# Reading the interface between a minibinder and HxlR

The target was the putative HTH-type transcriptional activator HxlR from Lactobacillaceae.

Target sequence: MTDIIRKDVKDRLENGDYSCSKELTLSMFSGKWKIVVLFHLGTDGPYRFNELMRLLPRVTHKVLTNQLREMVEDGLISREVITDSRVKVTYRITDRGRSLMPILNQMYEWGEKRIKELQITLQINVNPVEEIKGDELR

Starting binder sequence: DRKKERRRAARLRHFAVAKRHIRRARRKGDRMALNFARLYAEQIISAYENGEPGEDAGEEDEEDKDETAALIAELREALQ

Predicted structure:
């Protein structure tokens, strides 16, 4: 009887290393590319491996391979094999993976709001073009 | 040469995909789709701000740099 989750996460749960549910949630998208991959698969998926590589300009083959494997092992995406006339391997978001998308959206919005507040409070990121544009219109 | 052309093709594709995601999300009126389109666009800008990404780092000439700067400015304007 095995739930779909990475072995190292399962081992930590069994050892009591996760003190609260937020640590489990954060571990599901640890890694530079997992959030963007989940977005692409949820919006325009499914994709083959090389199609994902072409969407992610700085990703290496090794890093993407590892992160896709972890996402499959966590049940967030599925690796699908289609064997009609040729064998085709694609990645598709699961219902569990899709349930994370609204959560990630709220995190993004919170961060965007906070960045704007900090820019105002610290008086940084003044855009000279916007100041000049105002003068130009007058 | 062929390396410069492949580099340019990848660059144009990344920025075109980013813009297409933004336009599609706006047409749908879908706030979550727009936020994800913005996330992708920000990653593309970040990937190109410090020169060509990956194995071609440091090989860009002045024409490449000018085109990249123009693509970044255009994408930033699309982001609002």
């Amino acid at each position: 009887m095995t739930d779909i989750i990475r072995k190292d996460v399962k081992d930590r749960l069994e050892n009591g290393d996760y003190s609260c549910s937020k640590e489990l949630t954060l571990s599901m998208f640890s890694g530079k590319w997992k959030i963007v991959v989940l977005f692409h698969l949820g919006t325009d998926g499914p994709y083959r491996f090389n199609e994902l590589m072409r969407l992610l300009p700085r990703v290496t083959h090794k890093v993407l391979t590892n992160q896709l494997r972890e996402m499959v092992e966590d049940g967030l995406i599925s690796r699908e094999v289609i064997t009609d006339s040729r064998v085709k391997v694609t990645y598709r978001i699961t219902d569990r993976g899709r349930s994370l998308m609204p959560i990630l959206n709220q995190m993004y919005e919170w961060g965007e709001k906070r960045i704007k507040e900090l820019q105002i409070t610290l008086q940084i990121n003044v855009n000279p073009v916007e100041e000049i544009k105002g003068d130009e219109l007058r | 040469d062929r390396k410069k052309e492949r580099r340019r093709a990848a660059r144009l594709r990344h920025f075109a995909v980013a813009k297409r995601h933004i336009r599609r999300a706006r047409r749908k009126g879908d706030r979550m789709a727009l936020n994800f389109a913005r996330l992708y666009a920000e990653q593309i800008i970040s990937a190109y701000e410090n020169g060509e990404p990956g194995e071609d780092a440091g090989e860009e000439d002045e024409e490449d740099k000018d085109e990249t700067a123009a693509l970044i400015a255009e994408l930033r304007e699309a982001l609002q």

All structures and binding effects here were computed, so experiments might show something different.

## Binder helices 1 and 2

The first mutant was R13D/N35V. On binder helix 1, Arg13 sat near the similarly charged target Arg54; on helix 2, Asn35 hydrogen-bonded to target Asn105 and Glu109 and touched Tyr108. With the starting design as the baseline, the pair lowered predicted affinity. Binder Asp13 found no lasting partner, while Val35 kept its neighbours but lost the hydrogen bonds, the likely cost. The starting design remained the template, meaning the best design so far, from which each mutant was made.

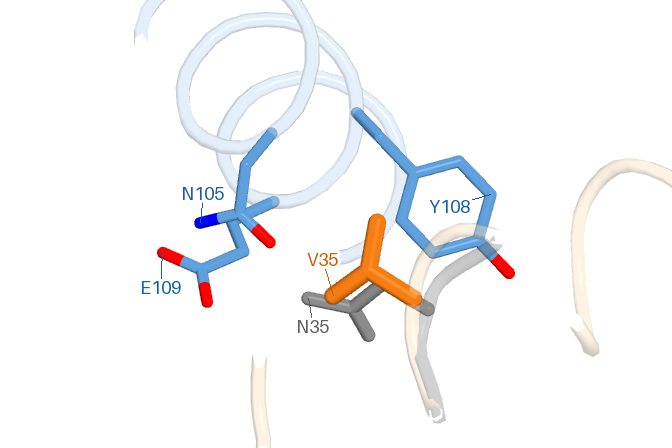
N35V beside target Asn105, Tyr108 and Glu109, with the old side chain gray, the new one orange and target residues blue. Dashes in these pictures mark polar contacts in a single prediction; the text follows the consensus of the predictions, so the two can differ.

R13G alone removed the binder's positive charge near target Arg54. According to the structural model, it left binding essentially unaffected. Binder Gly13 made no steady contact, and His14 gained one with target Leu55. The like charges apparently cost little, and this tolerance pointed toward N35V as the earlier problem.

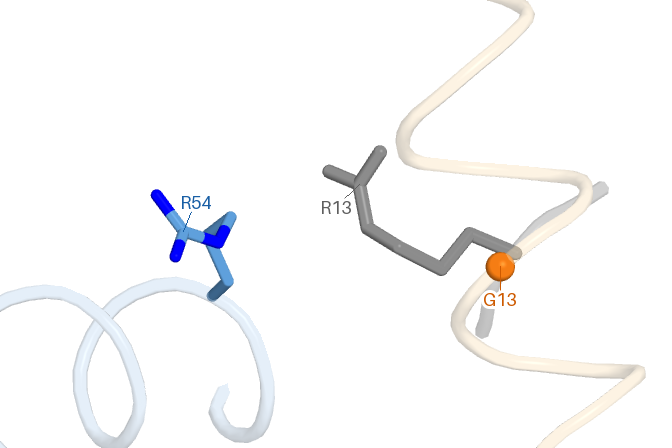
R13G beside target Arg54.

R24N/N35K/E42V replaced binder Arg24, which formed a salt bridge with target Asp44, along with the hydrogen-bonding Asn35. It also replaced binder Glu42, which hydrogen-bonded to target Tyr108 near Glu112. The modelled interaction lost a great deal of strength against the template. The binder could not be placed reliably, leaving no contacts to inspect. Disrupted hydrogen bonding along helix 2 was a plausible cause, though no swap was isolated.

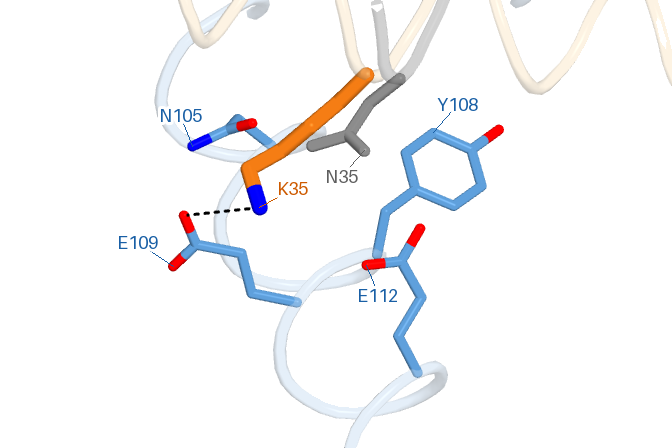
N35K with target Asn105, Tyr108, Glu109 and Glu112.

Y48K changed a tyrosine late in binder helix 2 that only grazed target Pro57. After this swap, predicted affinity held, and the template was kept. Binder Lys48 had no stable partner, while Gln43 and Pro53 lost contact with target Val36 and Pro57, respectively. These contacts seemed to contribute little.

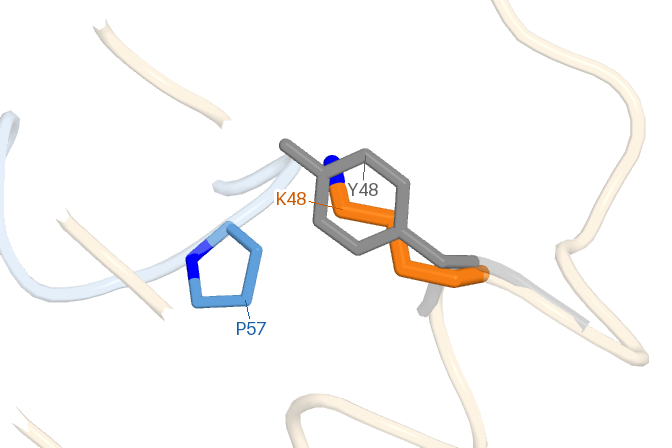
Y48K beside target Pro57.

## The middle of binder helix 2 and its neighbours

R24Q/N35D/Y40S revisited the binder's links to target Asp44, Asn105 and Glu109. It also replaced binder Tyr40, which lay against target His40 and Leu55 and hydrogen-bonded to the Leu55 backbone. The mutant showed reduced binding in the prediction. Binder Gln24 lost the salt bridge, and Asp35 kept a hydrogen bond to target Asn105 but brought negative charge near Glu109. Binder Ser40 touched target Phe39 in place of the tyrosine's partners. Both repulsion and the missing ring probably contributed.

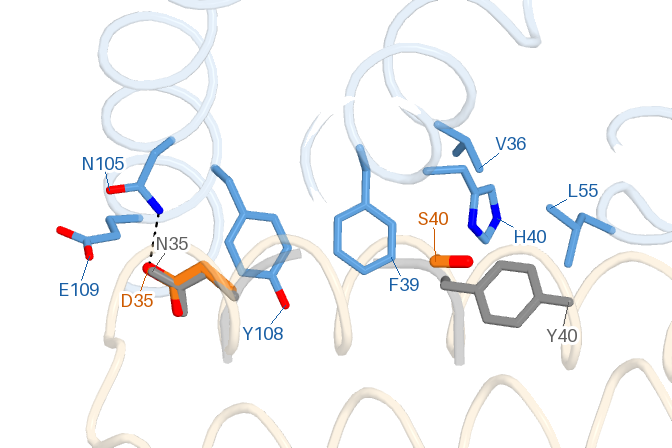
N35D/Y40S with target Val36, Phe39, His40, Leu55, Asn105, Tyr108 and Glu109.

F36D replaced the binder phenylalanine nestled against target Phe39, Met101 and Leu104. Given this swap, predicted binding dropped sharply, and no dependable bound arrangement emerged. As a lone swap, it tied the loss directly to this position. A hydrophobic patch offers a carboxylate nothing in exchange for the water it must shed, which likely explained the result.

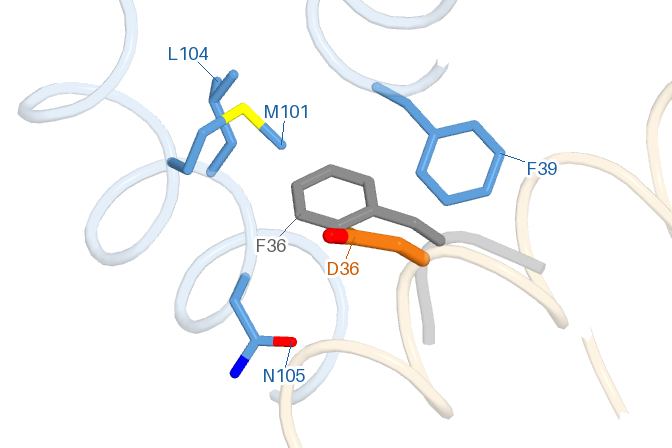
F36D with target Phe39, Met101, Leu104 and Asn105.

E42Y/I44E altered binder Glu42, the hydrogen-bond partner of target Tyr108, and binder Ile44, which rested on target Pro57. Relative to the template, the pair greatly lowered computed affinity. The binder's placement was uncertain, so any explanation was tentative: tyrosine may have crowded target Tyr108, or glutamate may have been poorly accommodated against the nonpolar proline ring.

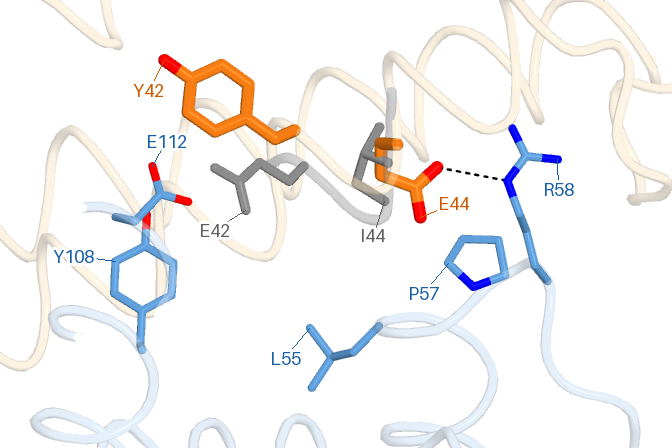
E42Y/I44E with target Leu55, Pro57, Arg58, Tyr108 and Glu112.

F36W/Y40R/E42R changed the binder's ring on the hydrophobic patch, its tyrosine against target His40 and Leu55, and its glutamate at target Tyr108. According to the model, the combination decreased binding severely, with no credible complex to examine. Tryptophan may have been too large, or the arginines ill suited to partly buried sites. Every mutant that altered binder Glu42 fared very poorly, but each carried other swaps.

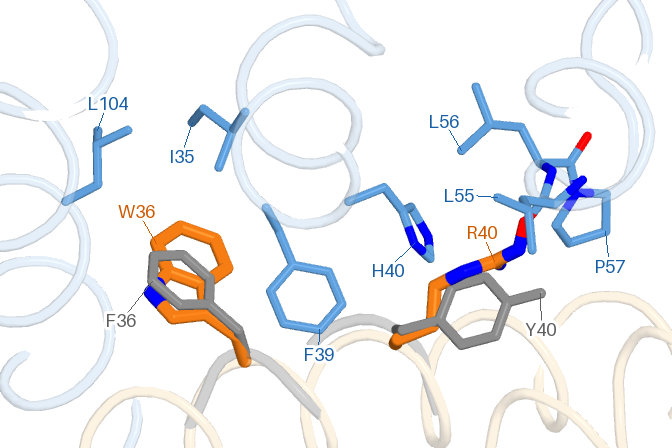
F36W/Y40R with target Ile35, Phe39, His40, Leu55, Leu56, Pro57 and Leu104.

## Binder helix 1 and the flanks of helix 2

R24Y/R38F put aromatic rings in place of binder Arg24, paired with target Asp44, and binder Arg38, which leaned on target Tyr108. The predicted interaction kept roughly the template's strength, and neither swap was carried forward. Binder Tyr24 had no persistent contact, and Phe38 only brushed target Tyr108, while binder Phe36 gained contact with target Asn105. The salt bridge therefore looked dispensable, as exposed ones often are.

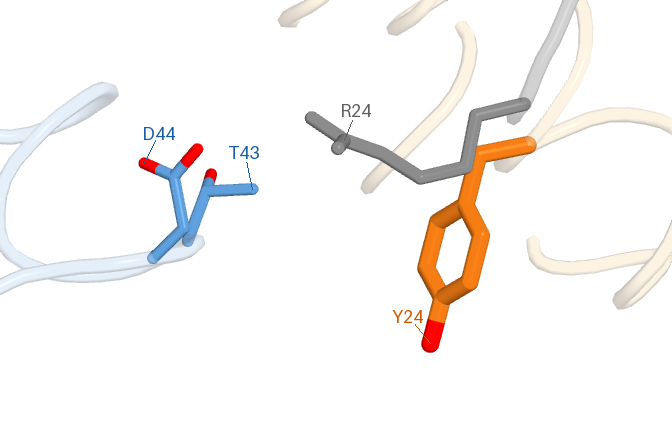
R24Y with target Thr43 and Asp44.

R13Q/H14W/H21Q lay entirely on helix 1. Binder Arg13 was near target Arg54, binder His14 hydrogen-bonded to that residue's backbone and touched target Pro57, and binder His21 skimmed target Phe39, His40 and Asp44. With these swaps, computed affinity held, so the template stayed. Binder Gln13 had no steady partner, Trp14 kept the backbone bond while spreading over target Leu55, Pro57 and Arg58, and binder Gln21 met target Phe39. Binder Ala47 and Pro53 lost contacts on the target's Pro57 loop, perhaps offsetting the gains.

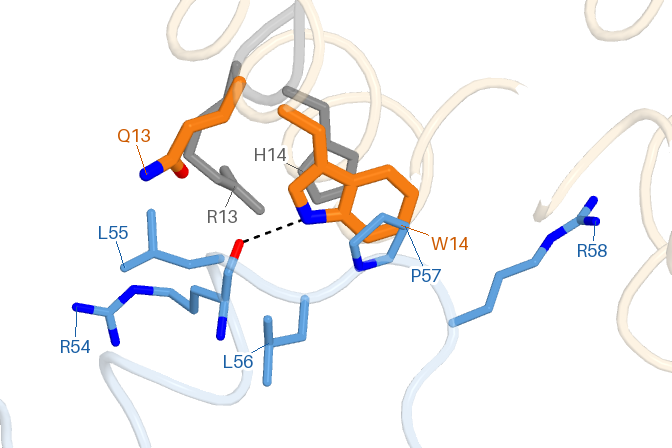
R13Q/H14W with target Arg54, Leu55, Leu56, Pro57 and Arg58.

A33L/R38Y changed binder Ala33, which had no regular target contact, and again the arginine against target Tyr108. This mutant showed improved predicted binding and became the template. Binder Leu33 reached target Thr43, whereas binder Tyr38 made only glancing contact with target Tyr108. Binder Met32 also settled against target Phe39, and binder Asn35 against target Asn105. The longer leucine plausibly filled space that alanine left open, although neither swap was tested alone.

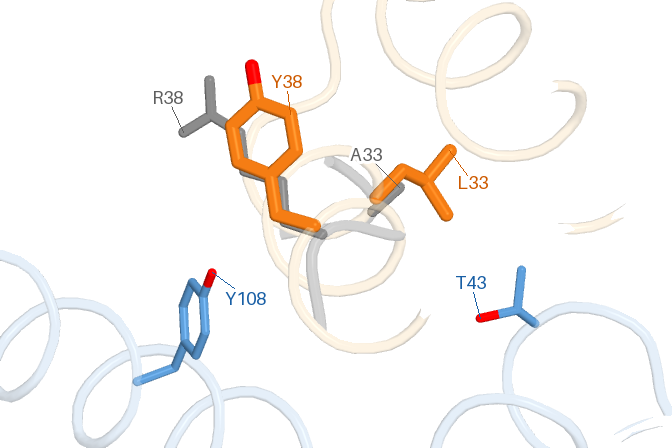
A33L/R38Y with target Thr43 and Tyr108.

H14F/R24D/Y40I replaced the binder histidine and tyrosine that hydrogen-bonded to the target backbone at Arg54 and Leu55, and reversed the charge facing target Asp44. Given these swaps, modelled binding fell far below the new template's. Binder Phe14 lay along target Arg54 through Pro57, binder Ile40 touched target Val36, Phe39 and His40, and binder Asp24 had no lasting contact. Neither hydrophobic side chain could supply the backbone hydrogen bonds, a likely source of the loss despite plentiful packing.

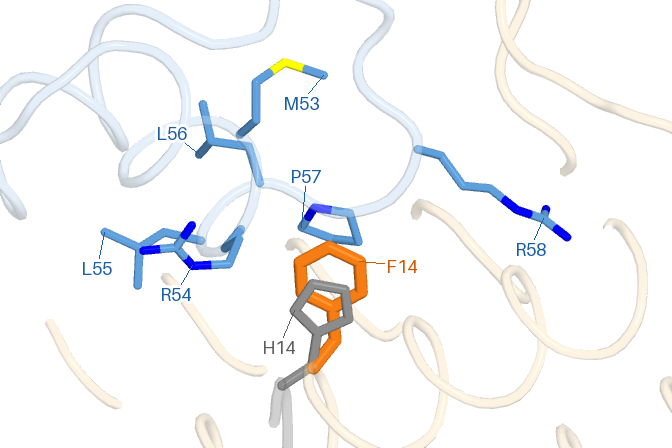
H14F with target Met53, Arg54, Leu55, Leu56, Pro57 and Arg58.

## Binder helix 3 and the edges of the interface

D64E lengthened an acidic side chain on binder helix 3 that had no steady contact with HxlR. Against the template, it raised predicted affinity and was carried forward. Binder Glu64 had no steady partner either, so the contacts did not explain the gain.

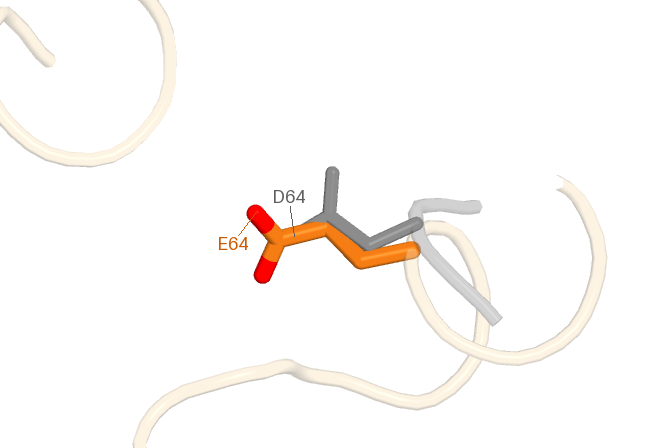
D64E, with no target residue close enough to be drawn.

H21Y/Y38K/I44T came next. In this template, binder His21 hydrogen-bonded to target His40, while binder Tyr38 and Ile44 rested on target Tyr108 and Pro57, respectively. According to the structural model, the combination increased binding, and it became the template. Binder Tyr21 lay against target Phe39, His40 and Asp44 and hydrogen-bonded to Asp44. Binder Lys38 and Thr44 kept their predecessors' partners, and Phe36 picked up contacts with target Met101, Leu104 and Asn105, though some packing on target Leu55 was lost. Tyrosine's pairing of a broad ring with a hydroxyl offered an attractive explanation, but the gain belonged to the swaps as a group.

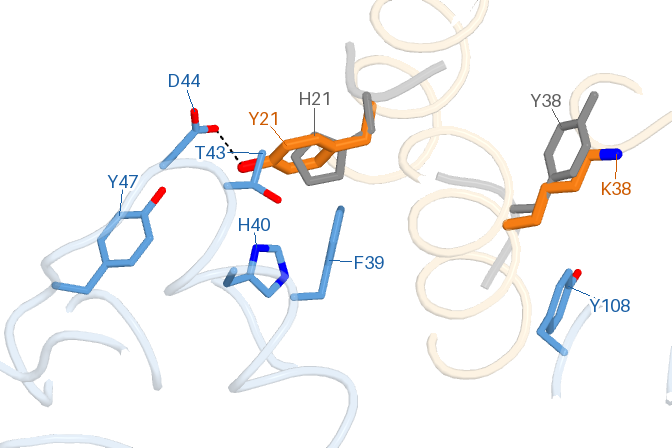
H21Y/Y38K with target Phe39, His40, Thr43, Asp44, Tyr47 and Tyr108.

## Binder helix 2 and the loop after it

E52Q neutralized a binder loop glutamate that, in this template, formed a salt bridge with target Lys32 and a backbone hydrogen bond with target Arg58. The computed interaction kept about the same strength, and the template was retained. Binder Gln52 only brushed target Lys32, Trp33 and Arg58. Here too a salt bridge seemed to add little, perhaps because water competed for both charges.

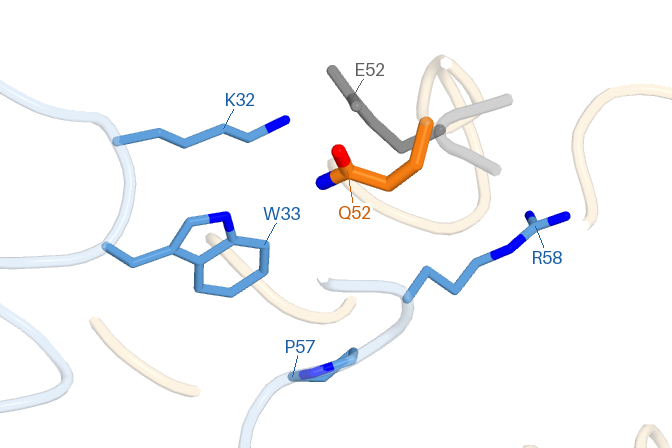
E52Q with target Lys32, Trp33, Pro57 and Arg58.

R31K/A47F/E52G changed the same glutamate, together with binder Arg31, salt-bridged to target Glu109, and binder Ala47, which sat against target Pro57. As a result, predicted affinity decreased steeply. The binder shifted on the target: its Phe47 met target Pro57 and Arg58, while its Lys31 and Gly52 scarcely reached target Glu109 and Arg58, respectively. Binder Tyr21 traded its hydrogen bond with target Asp44 for one with His40. The bulky phenylalanine may have levered the helix aside, though the shorter lysine or a more flexible loop could also have mattered.

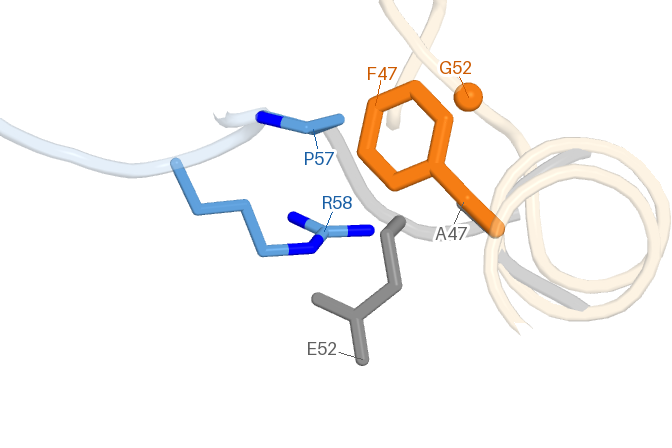
A47F/E52G with target Pro57 and Arg58, the old binder laid onto the new pose.

N35F/A37K/A47D replaced binder Asn35, still hydrogen-bonded to target Asn105 and Glu109, binder Ala37, which grazed target Phe39, and binder Ala47 on target Pro57. Given these swaps, predicted binding dropped heavily, and the binder had no trustworthy placement. Lost hydrogen bonds would fit the other results at binder position 35, and placing charges beside nonpolar target rings probably added to the cost.

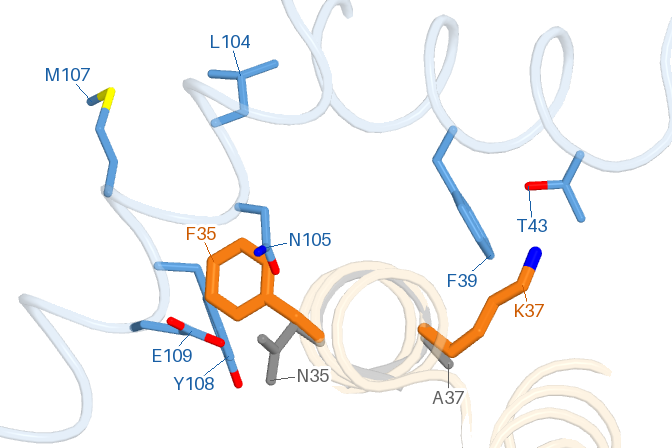
N35F/A37K, laid onto the earlier design's pose, with target Phe39, Thr43, Leu104, Asn105, Met107, Tyr108 and Glu109.

## The whole interface

The best design was the template reached with H21Y/Y38K/I44T. Relative to the start it carried H21Y/A33L/R38K/I44T/D64E, and it was predicted to bind far better, with a confidently modelled interface.

Final binder sequence: DRKKERRRAARLRHFAVAKRYIRRARRKGDRMLLNFAKLYAEQTISAYENGEPGEDAGEEDEEEKDETAALIAELREALQ

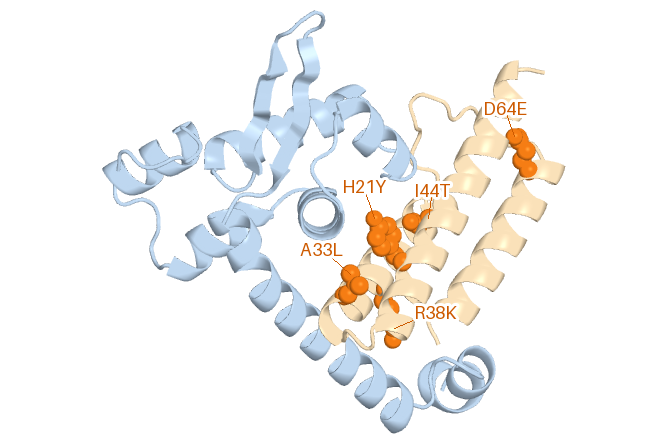
The final complex, with the target pale blue, the binder pale orange and side chains that differ from the start as orange spheres.

The predictions favored a binder whose helix 2 set a hydrophobic ring, Phe36, against target Phe39, Met101 and Leu104. Evidence from combined swaps also favored an amide at binder position 35 to hydrogen-bond with target Asn105 and Glu109, and a tyrosine at binder position 40 to cover target His40 and reach the Leu55 backbone. More tentatively, they favored keeping binder Glu42, Arg31 and a small Ala47. Gains accompanied binder Tyr21 near target Asp44, leucine at binder position 33 and, for no evident structural reason, binder Glu64.

Binder positions 13, 24, 38, 48 and 52 each tolerated at least one substitution, and position 44 accepted isoleucine or threonine. The predictions disfavored negative charge on the target's hydrophobic patch, along with combinations that put acids against target Pro57, added bulk at binder position 47, or traded the hydrogen bonds of binder Asn35 and Tyr40 for packing alone.